Designing a minibinder against a Flavobacterium acyltransferase

A tryptophan, with its broad indole ring, stood at one end of a largely helical, hydrophobic site on an acyltransferase from Flavobacterium. The binder designed against it was a 65-residue miniprotein with three helices.

Target sequence: MIIKRLKRAKLIFSRHKIAWRWIFLNSIVTPMYSKHLRAFILRKMGSKIAKGVSIYRNCYIWDGSKIEIETGSTIGFKVHLDDRRGIKIGKNVTIASEVMIWTLHHDYNDIHFKAIGAPVIVEDYVWICSRAIILPGVTIGEGAVIASGSVVTKDVAAWTVVGGVPAKKISERERKQYDYTPNEYWIPFV

Starting binder: DDDDDDDDADFAELKQQLKQFAGNGEFEEEIEEIVENLKNGDIEKALEAFQEFVEDVEYDRALRR

A model of the two together, with the target as the first chain:
């Protein structure tokens, strides 16, 4: 039996651990309907997913071992999570559908196109609206709001509303004692 | 921190997704190997089993042409 599998494996060649990890995550795990099972498998892969977190279906996840999400937070449909340099998401964060978080890019001045990157940190009560793009190394301060379709290239101060390409301050978010938990609004089978 | 109910119910959907990936082929042994390694927290072995599973599925698909 083992010998037959080894012979068949030689007919179908692929040995890149990163590629197989990526295929497993994005072809098998993220399309599942059970949010519990998605989170469970991510924890087994090394990510730190608190209880009371929902990661919705069909996210793209590059590694699966370097995501940290605190309780109450939600990650919307088809969110792109490049965790190759680490993503840390605080409590009661809302990341809306089709947001992209990048932690790796390339130095366009390097003659070898060197990969460079830094973690993205999203603090408590942040709201990142649909289709926003967060570049490597950005810290988004507590309670900040990122308007839809924005490209965030620099750190965002706490309780600040930013928008545009590149994102710039639009206004301030009132510092209230917010009591919402985004995860309490989850929808079944998603 | 989930109760014991999670052990069996948690992996039924994973098995179904793997079976759907395989189409009409019979790959129960490979699917169980993936699932058992995930249960044990051995991600490297689970990914190796998944690679063998995919290669077996692709070989079987080539034979059906």
């Amino acid at each position: 039996m083992i010998i037959k599998r080894l012979k068949r494996a030689k007919l179908i060649f692929s040995r890149h651990k990163i590629a197989w990890r990526w295929i497993f995550l994005n072809s098998i795990v993220t399309p599942m309907y059970s949010k519990h099972l998605r989170a469970f498998i991510l924890r087994k892969m090394g990510s730190k997913i608190a209880k009371g977190v929902s990661i919705y279906r069909n996210c793209y996840i590059w590694d699966g071992s370097k995501i940290e999400i605190e309780t109450g937070s939600t990650i919307g449909f088809k969110v792109h999570l490049d965790d190759r340099r680490g993503i840390k998401i605080g409590k009661n964060v809302t990341i809306a559908s089709e947001v992209m978080i990048w932690t790796l890019h390339h130095d366009y001045n390097d003659i070898h196109f060197k990969a460079i990157g830094a973690p993205v940190i999203v603090e408590d009560y942040v709201w990142i609206c649909s289709r926003a793009i967060i570049l490597p190394g950005v810290t988004i301060g507590e309670g900040a709001v990122i308007a839809s379709g924005s490209v965030v290239t620099k750190d965002v101060a706490a309780w600040t509303v930013v928008g545009g390409v590149p994102a710039k301050k639009i206004s301030e978010r009132e510092r209230k004692q917010y009591d919402y938990t985004p995860n309490e609004y989850w929808i079944p089978f998603v | 921190d989930d109760d014991d109910d999670d052990d069996d119910a948690d992996f039924a959907e994973l098995k179904q997704q793997l079976k759907q990936f395989a189409g009409n082929g019979e790959f129960e042994e490979e699917i169980e190997e993936i699932v058992e390694n995930l249960k044990n927290g051995d991600i490297e072995k689970a990914l190796e089993a998944f690679q063998e599973f995919v290669e077996d599925v692709e070989y079987d698909r080539a034979l059906r042409r």

All structures here were computed, and every effect on binding came from a calculation rather than an experiment.

At the start, the binder's third helix lay against that tryptophan, W20, and the target's I23, F24 and I28. Its first helix reached the target's I28, M32, F40 and I41, while its second touched F24. Each variant was built on the running best and compared with it.

1. E29->D was predicted to leave binding about the same. This position in the binder's second helix had no steady contact with the target as either glutamate or aspartate, so shortening the side chain while keeping its charge probably mattered little. The starting design remained the running best.

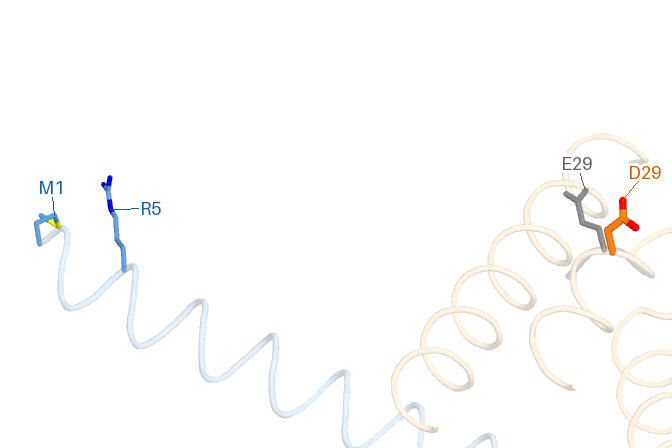
E29->D near the target's M1 and R5, with the old side chain gray, the new one orange and target residues blue. The close-ups each come from a single predicted structure, whose polar contacts are dashed; the text follows the consensus of the predictions, so the two can differ.

2. D10->N/I43->R was predicted to weaken binding and was dropped. The binder's D10, in the first helix, had only grazed the target's H36 and L37, while I43, in the third, had rested on the target's M45. The variant could not be placed confidently on the target. Putting a charge against methionine, near the target's positive R21 and K44, may have been costly, but neither edit was tested alone.

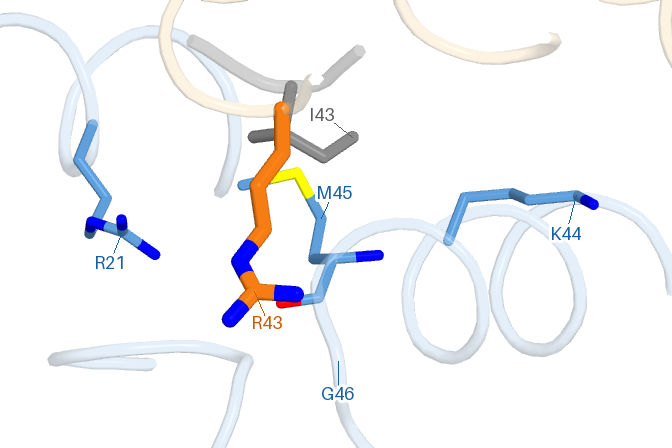
I43->R with the target's R21, K44, M45 and G46.

3. E30->Y/L47->D was predicted to be harmful and was not kept. The binder's E30, in the second helix, had no steady partner, whereas L47, in the third, had lain against the target's R21 and F24. No reliable pose emerged. A short, charged aspartate is a poor substitute for leucine beside an aromatic ring, which makes it the likelier cause, although the tyrosine could have contributed.

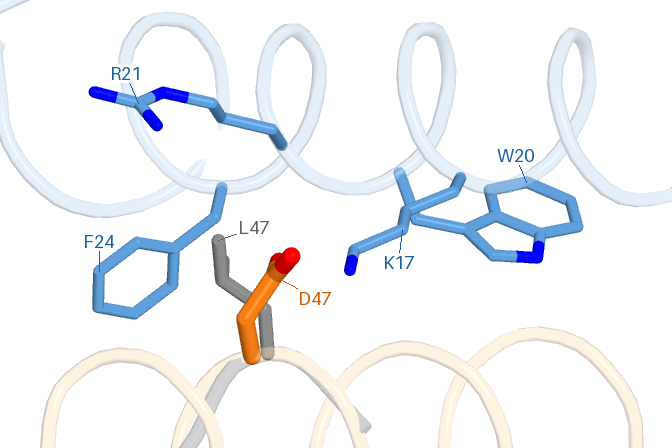
L47->D with the target's K17, W20, R21 and F24.

4. For E30->T/F50->M, the predicted effect was negative, and the pair was discarded. Unlike E30, the binder's F50 was central, reaching from the third helix to the target's W20, I23, F24 and I28. The variant's placement was uncertain. Flexible methionine may not have filled the space of a flat ring, but threonine also tends to disfavor helices, and the two effects were not separated.

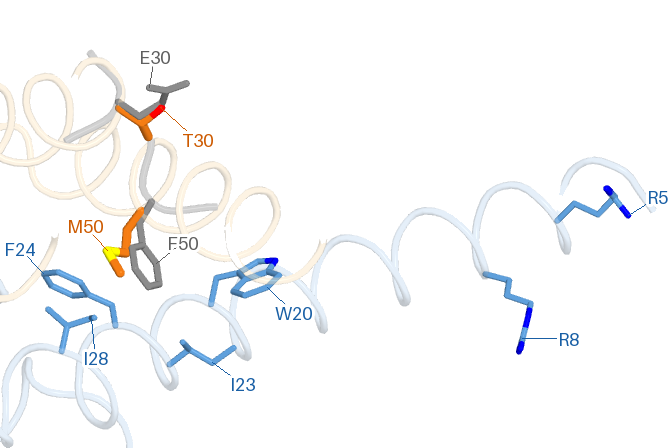
F50->M/E30->T with the target's R5, R8, W20, I23, F24 and I28.

5. I34->L was predicted to be harmless but brought no gain, so it was left out. From the binder's second helix, leucine settled against the target's F24, which isoleucine had only brushed. The binder's D10 also met the target's L37, but its F21 lost the target's I28, and these changes may have offset one another.

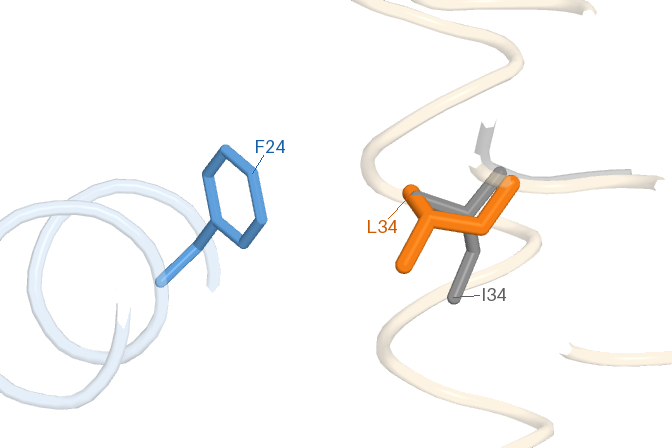
I34->L with the target's F24.

6. Q17->Y/Y59->V made little predicted difference and was not retained. In the binder's first helix, tyrosine touched the target's I28 and M32 just as glutamine had, so the larger ring found no new partner. Position 59, in the third helix, had no steady contact either way. Elsewhere, the binder's D10 gained the target's L37, while its E13 lost M32.

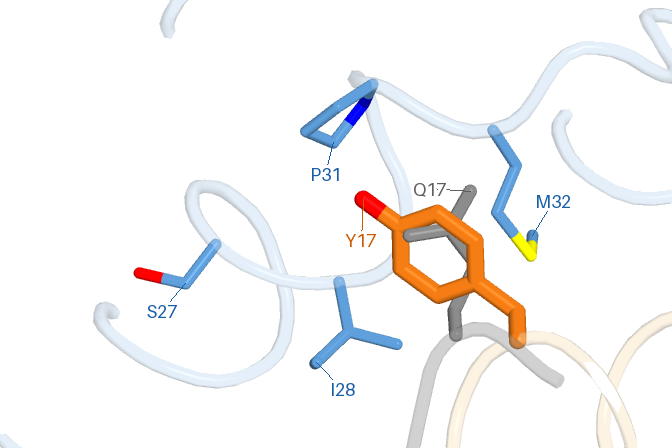
Q17->Y with the target's S27, I28, P31 and M32.

7. The predicted effect of E30->Q was neutral, and the running best stood. Neither side chain engaged the target steadily. The binder's negative charge here therefore seemed dispensable, although this mild swap did not clear the earlier tyrosine or threonine of blame.

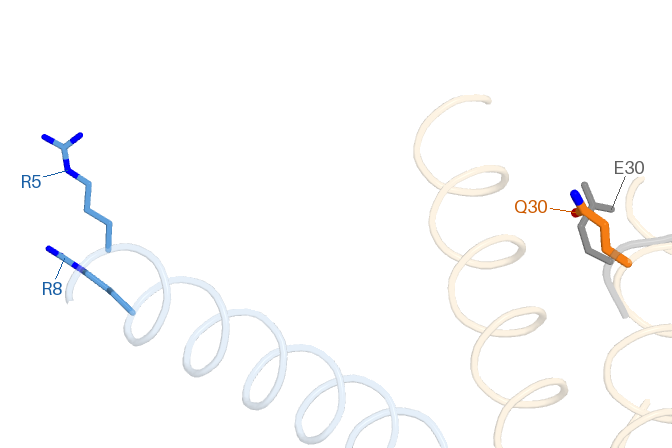
E30->Q near the target's R5 and R8.

8. D10->Y/L47->M was predicted to be harmless, with no advantage to carry forward. The binder's new tyrosine lay against the target's H36, L37 and F40, and its D7 also reached F40. However, its E13 lost contact with the target's M32 and Y33, including a hydrogen bond to the Y33 backbone. Methionine preserved leucine's contacts with the target's R21 and F24, suggesting that position 47 could accept another nonpolar side chain.

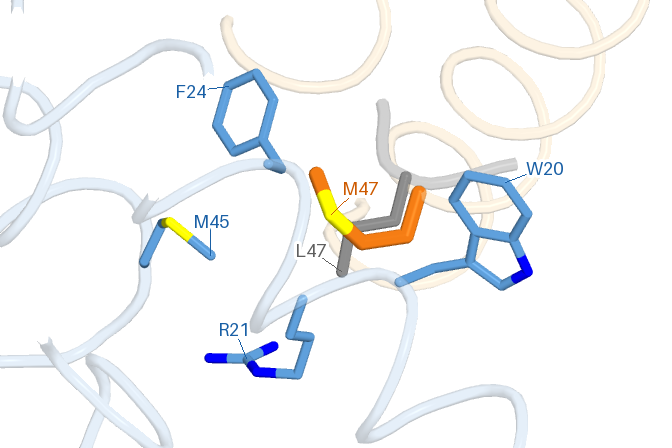
L47->M with the target's W20, R21, F24 and M45.

9. Q51->Y left predicted binding essentially unchanged and was set aside. In the binder's third helix, glutamine had both touched and hydrogen-bonded to the target's W20. Tyrosine gave up the bond but rested against the target's W20 and F13. The binder's F21 gained the target's I23, while its L38 lost F24 and its E44 lost a salt bridge to the target's K17. The result looked like an even trade.

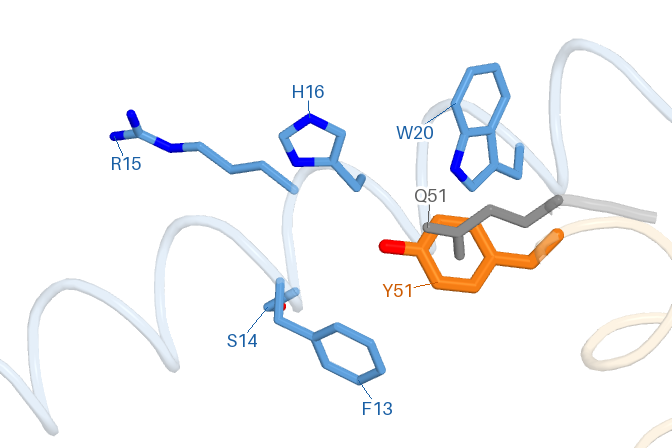
Q51->Y with the target's F13, S14, R15, H16 and W20.

10. E13->I was predicted to be harmless, and the running best did not change. From the binder's first helix, glutamate had touched the target's M32 and Y33 and hydrogen-bonded to the backbone of Y33 and S34. Isoleucine could not form those bonds and only skimmed that loop, while the binder's D10 picked up the target's L37. The loop bonds apparently were not essential.

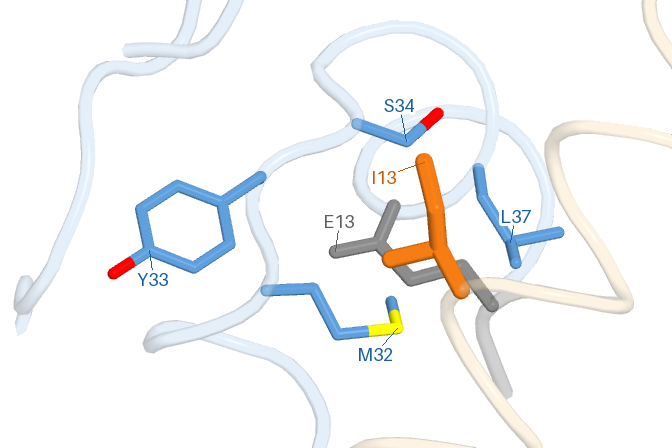
E13->I with the target's M32, Y33, S34 and L37.

11. A46->M was predicted to strengthen binding greatly and became the running best. Alanine, in the binder's third helix, had made no steady contact, but methionine reached the target's F24. Its long nonpolar side chain probably filled a gap beside that ring. The binder's L38 also switched from F24 to the target's I41, and the backbone of its K39 gained a hydrogen bond to the target's K44, so the benefit may have extended to neighboring residues.

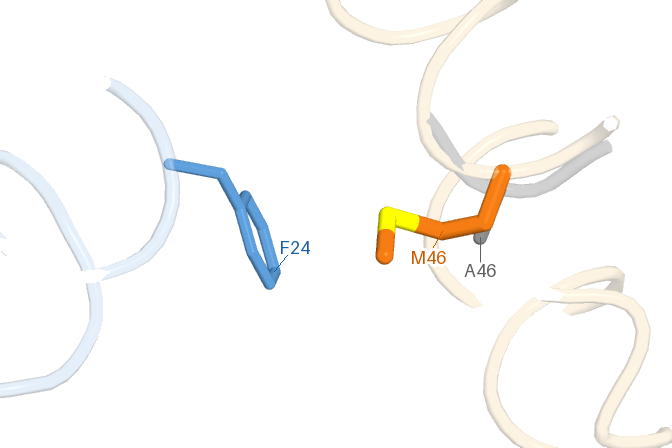
A46->M with the target's F24.

12. F11->M had a neutral predicted effect and was not adopted. In the binder's first helix, both side chains lay against the target's L37 and F40, suggesting that this spot did not require an aromatic ring. A new salt bridge from the binder's D4 to the target's K51 brought no evident net benefit.

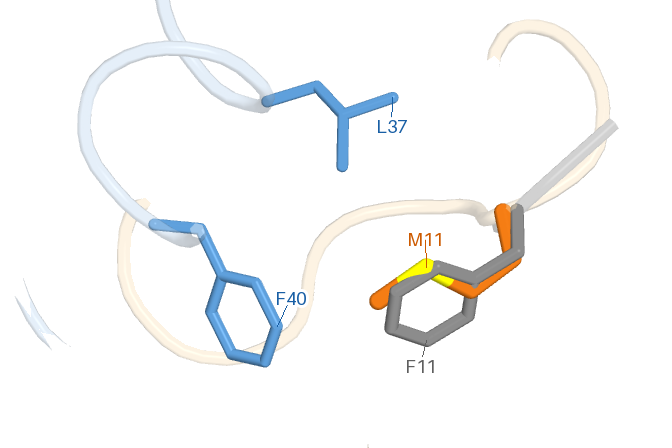
F11->M with the target's L37 and F40.

13. E13->D was predicted to neither strengthen nor weaken binding, so the binder kept glutamate. The shorter acid preserved the hydrogen bonds to the target's Y33 and S34 backbone, still touched M32 and Y33, and added contact with S34. Together with the isoleucine variant, this pointed to a permissive position.

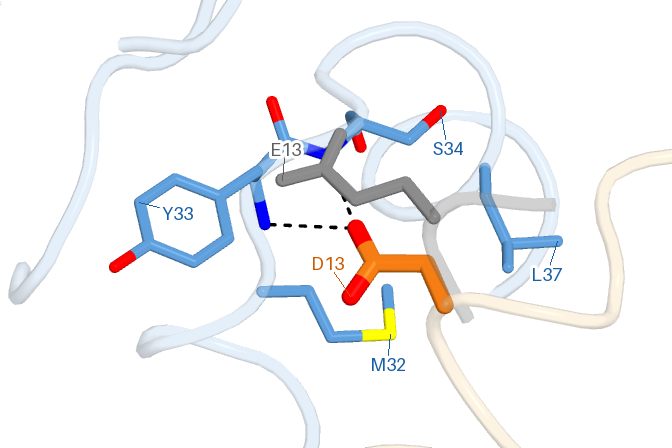
E13->D with the target's M32, Y33, S34 and L37.

14. D5->S was predicted to be harmless and went no further. Aspartate, in the binder's acidic N-terminal tail, had made only glancing contact with the target's K51, and serine had no steady partner. So marginal a contact probably contributed little.

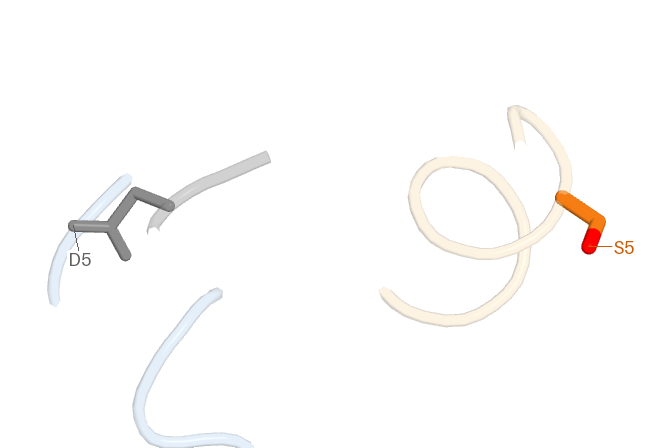
D5->S, with the old binder laid onto the new pose and no target residue close enough to draw.

15. L14->F was predicted to be helpful and joined M46 in the running best. Leucine, in the binder's first helix, had touched the target's M32 and I41. Phenylalanine kept both and added F24, I28 and L37, probably filling this hydrophobic hollow more completely. The pose shifted: the binder's D7 formed a salt bridge with the target's K44, and its D10 hydrogen-bonded to H36 and touched F40. In exchange, the binder's F11 lost L37, and its E13 lost M32 and the bond to the Y33 backbone.

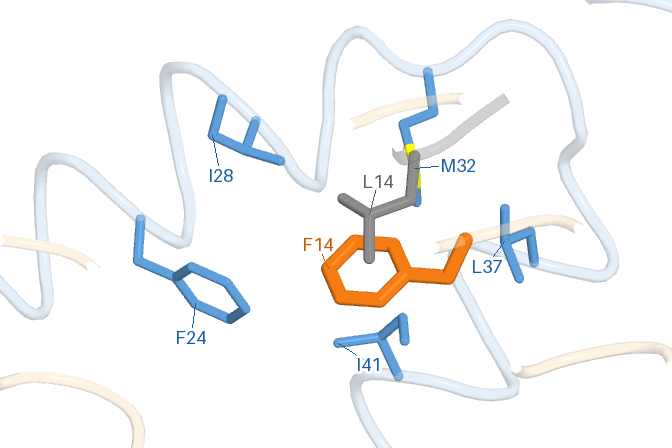
L14->F with the target's F24, I28, M32, L37 and I41.

16. D10->L/Q17->V was predicted to strengthen binding, and both edits were kept. At binder position 10, leucine gave up aspartate's contact and hydrogen bond with the target's H36, retained F40 and gained L37. At position 17, valine touched the target's M32, as glutamine had. Both edits put nonpolar side chains against nonpolar partners, a plausible source of the gain, but neither was isolated. Tyrosine at either position had brought no gain in earlier pairs and an earlier pose, so added bulk alone was an unlikely explanation.

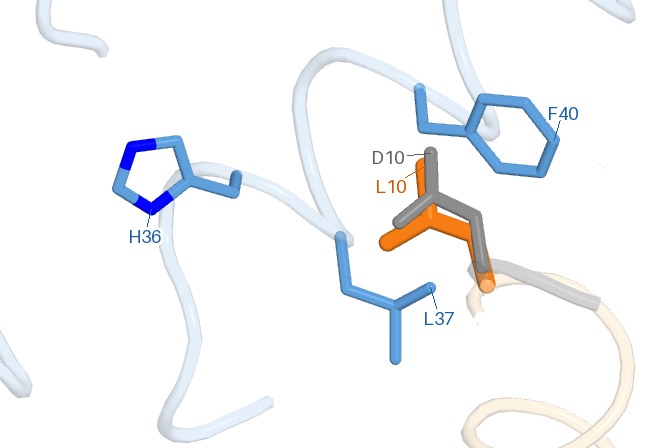
D10->L with the target's H36, L37 and F40.

The best design overall carried D10->L/L14->F/Q17->V/A46->M. It was predicted to bind far more strongly than the start, and its interface was modelled with confidence.

Final binder: DDDDDDDDALFAEFKQVLKQFAGNGEFEEEIEEIVENLKNGDIEKMLEAFQEFVEDVEYDRALRR

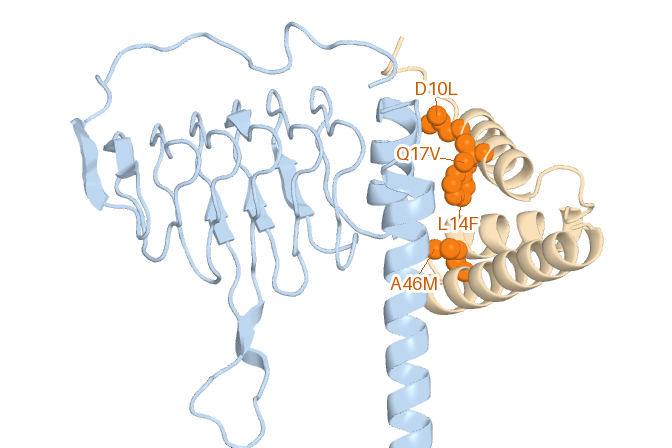
The final complex, with the target pale blue, the binder pale orange and side chains that differ from the start shown as orange spheres.

The predictions favored close nonpolar packing around the target's F24 and its neighbors. The clearest needs were a long hydrophobic side chain such as methionine at binder position 46 and an aromatic ring at position 14, spanning the target's F24, I28, M32, L37 and I41. Aliphatic residues at binder positions 10 and 17 were favored as a pair, facing the target's L37, F40 and M32.

The rest of the modelled core was the binder's F50 against the target's W20, I23, F24 and I28, leucine or methionine at position 47 against R21 and F24, and I43 against M45. Salt bridges from the binder's D7 and E44 to the target's K44 and K17, respectively, flanked it. Binder positions 5, 11, 13, 29, 34 and 51 tolerated the substitutions tried, without benefit. The predictions argued for avoiding arginine at binder position 43, aspartate at 47 and loss of the ring at 50, although each warning came from a variant that also carried another edit.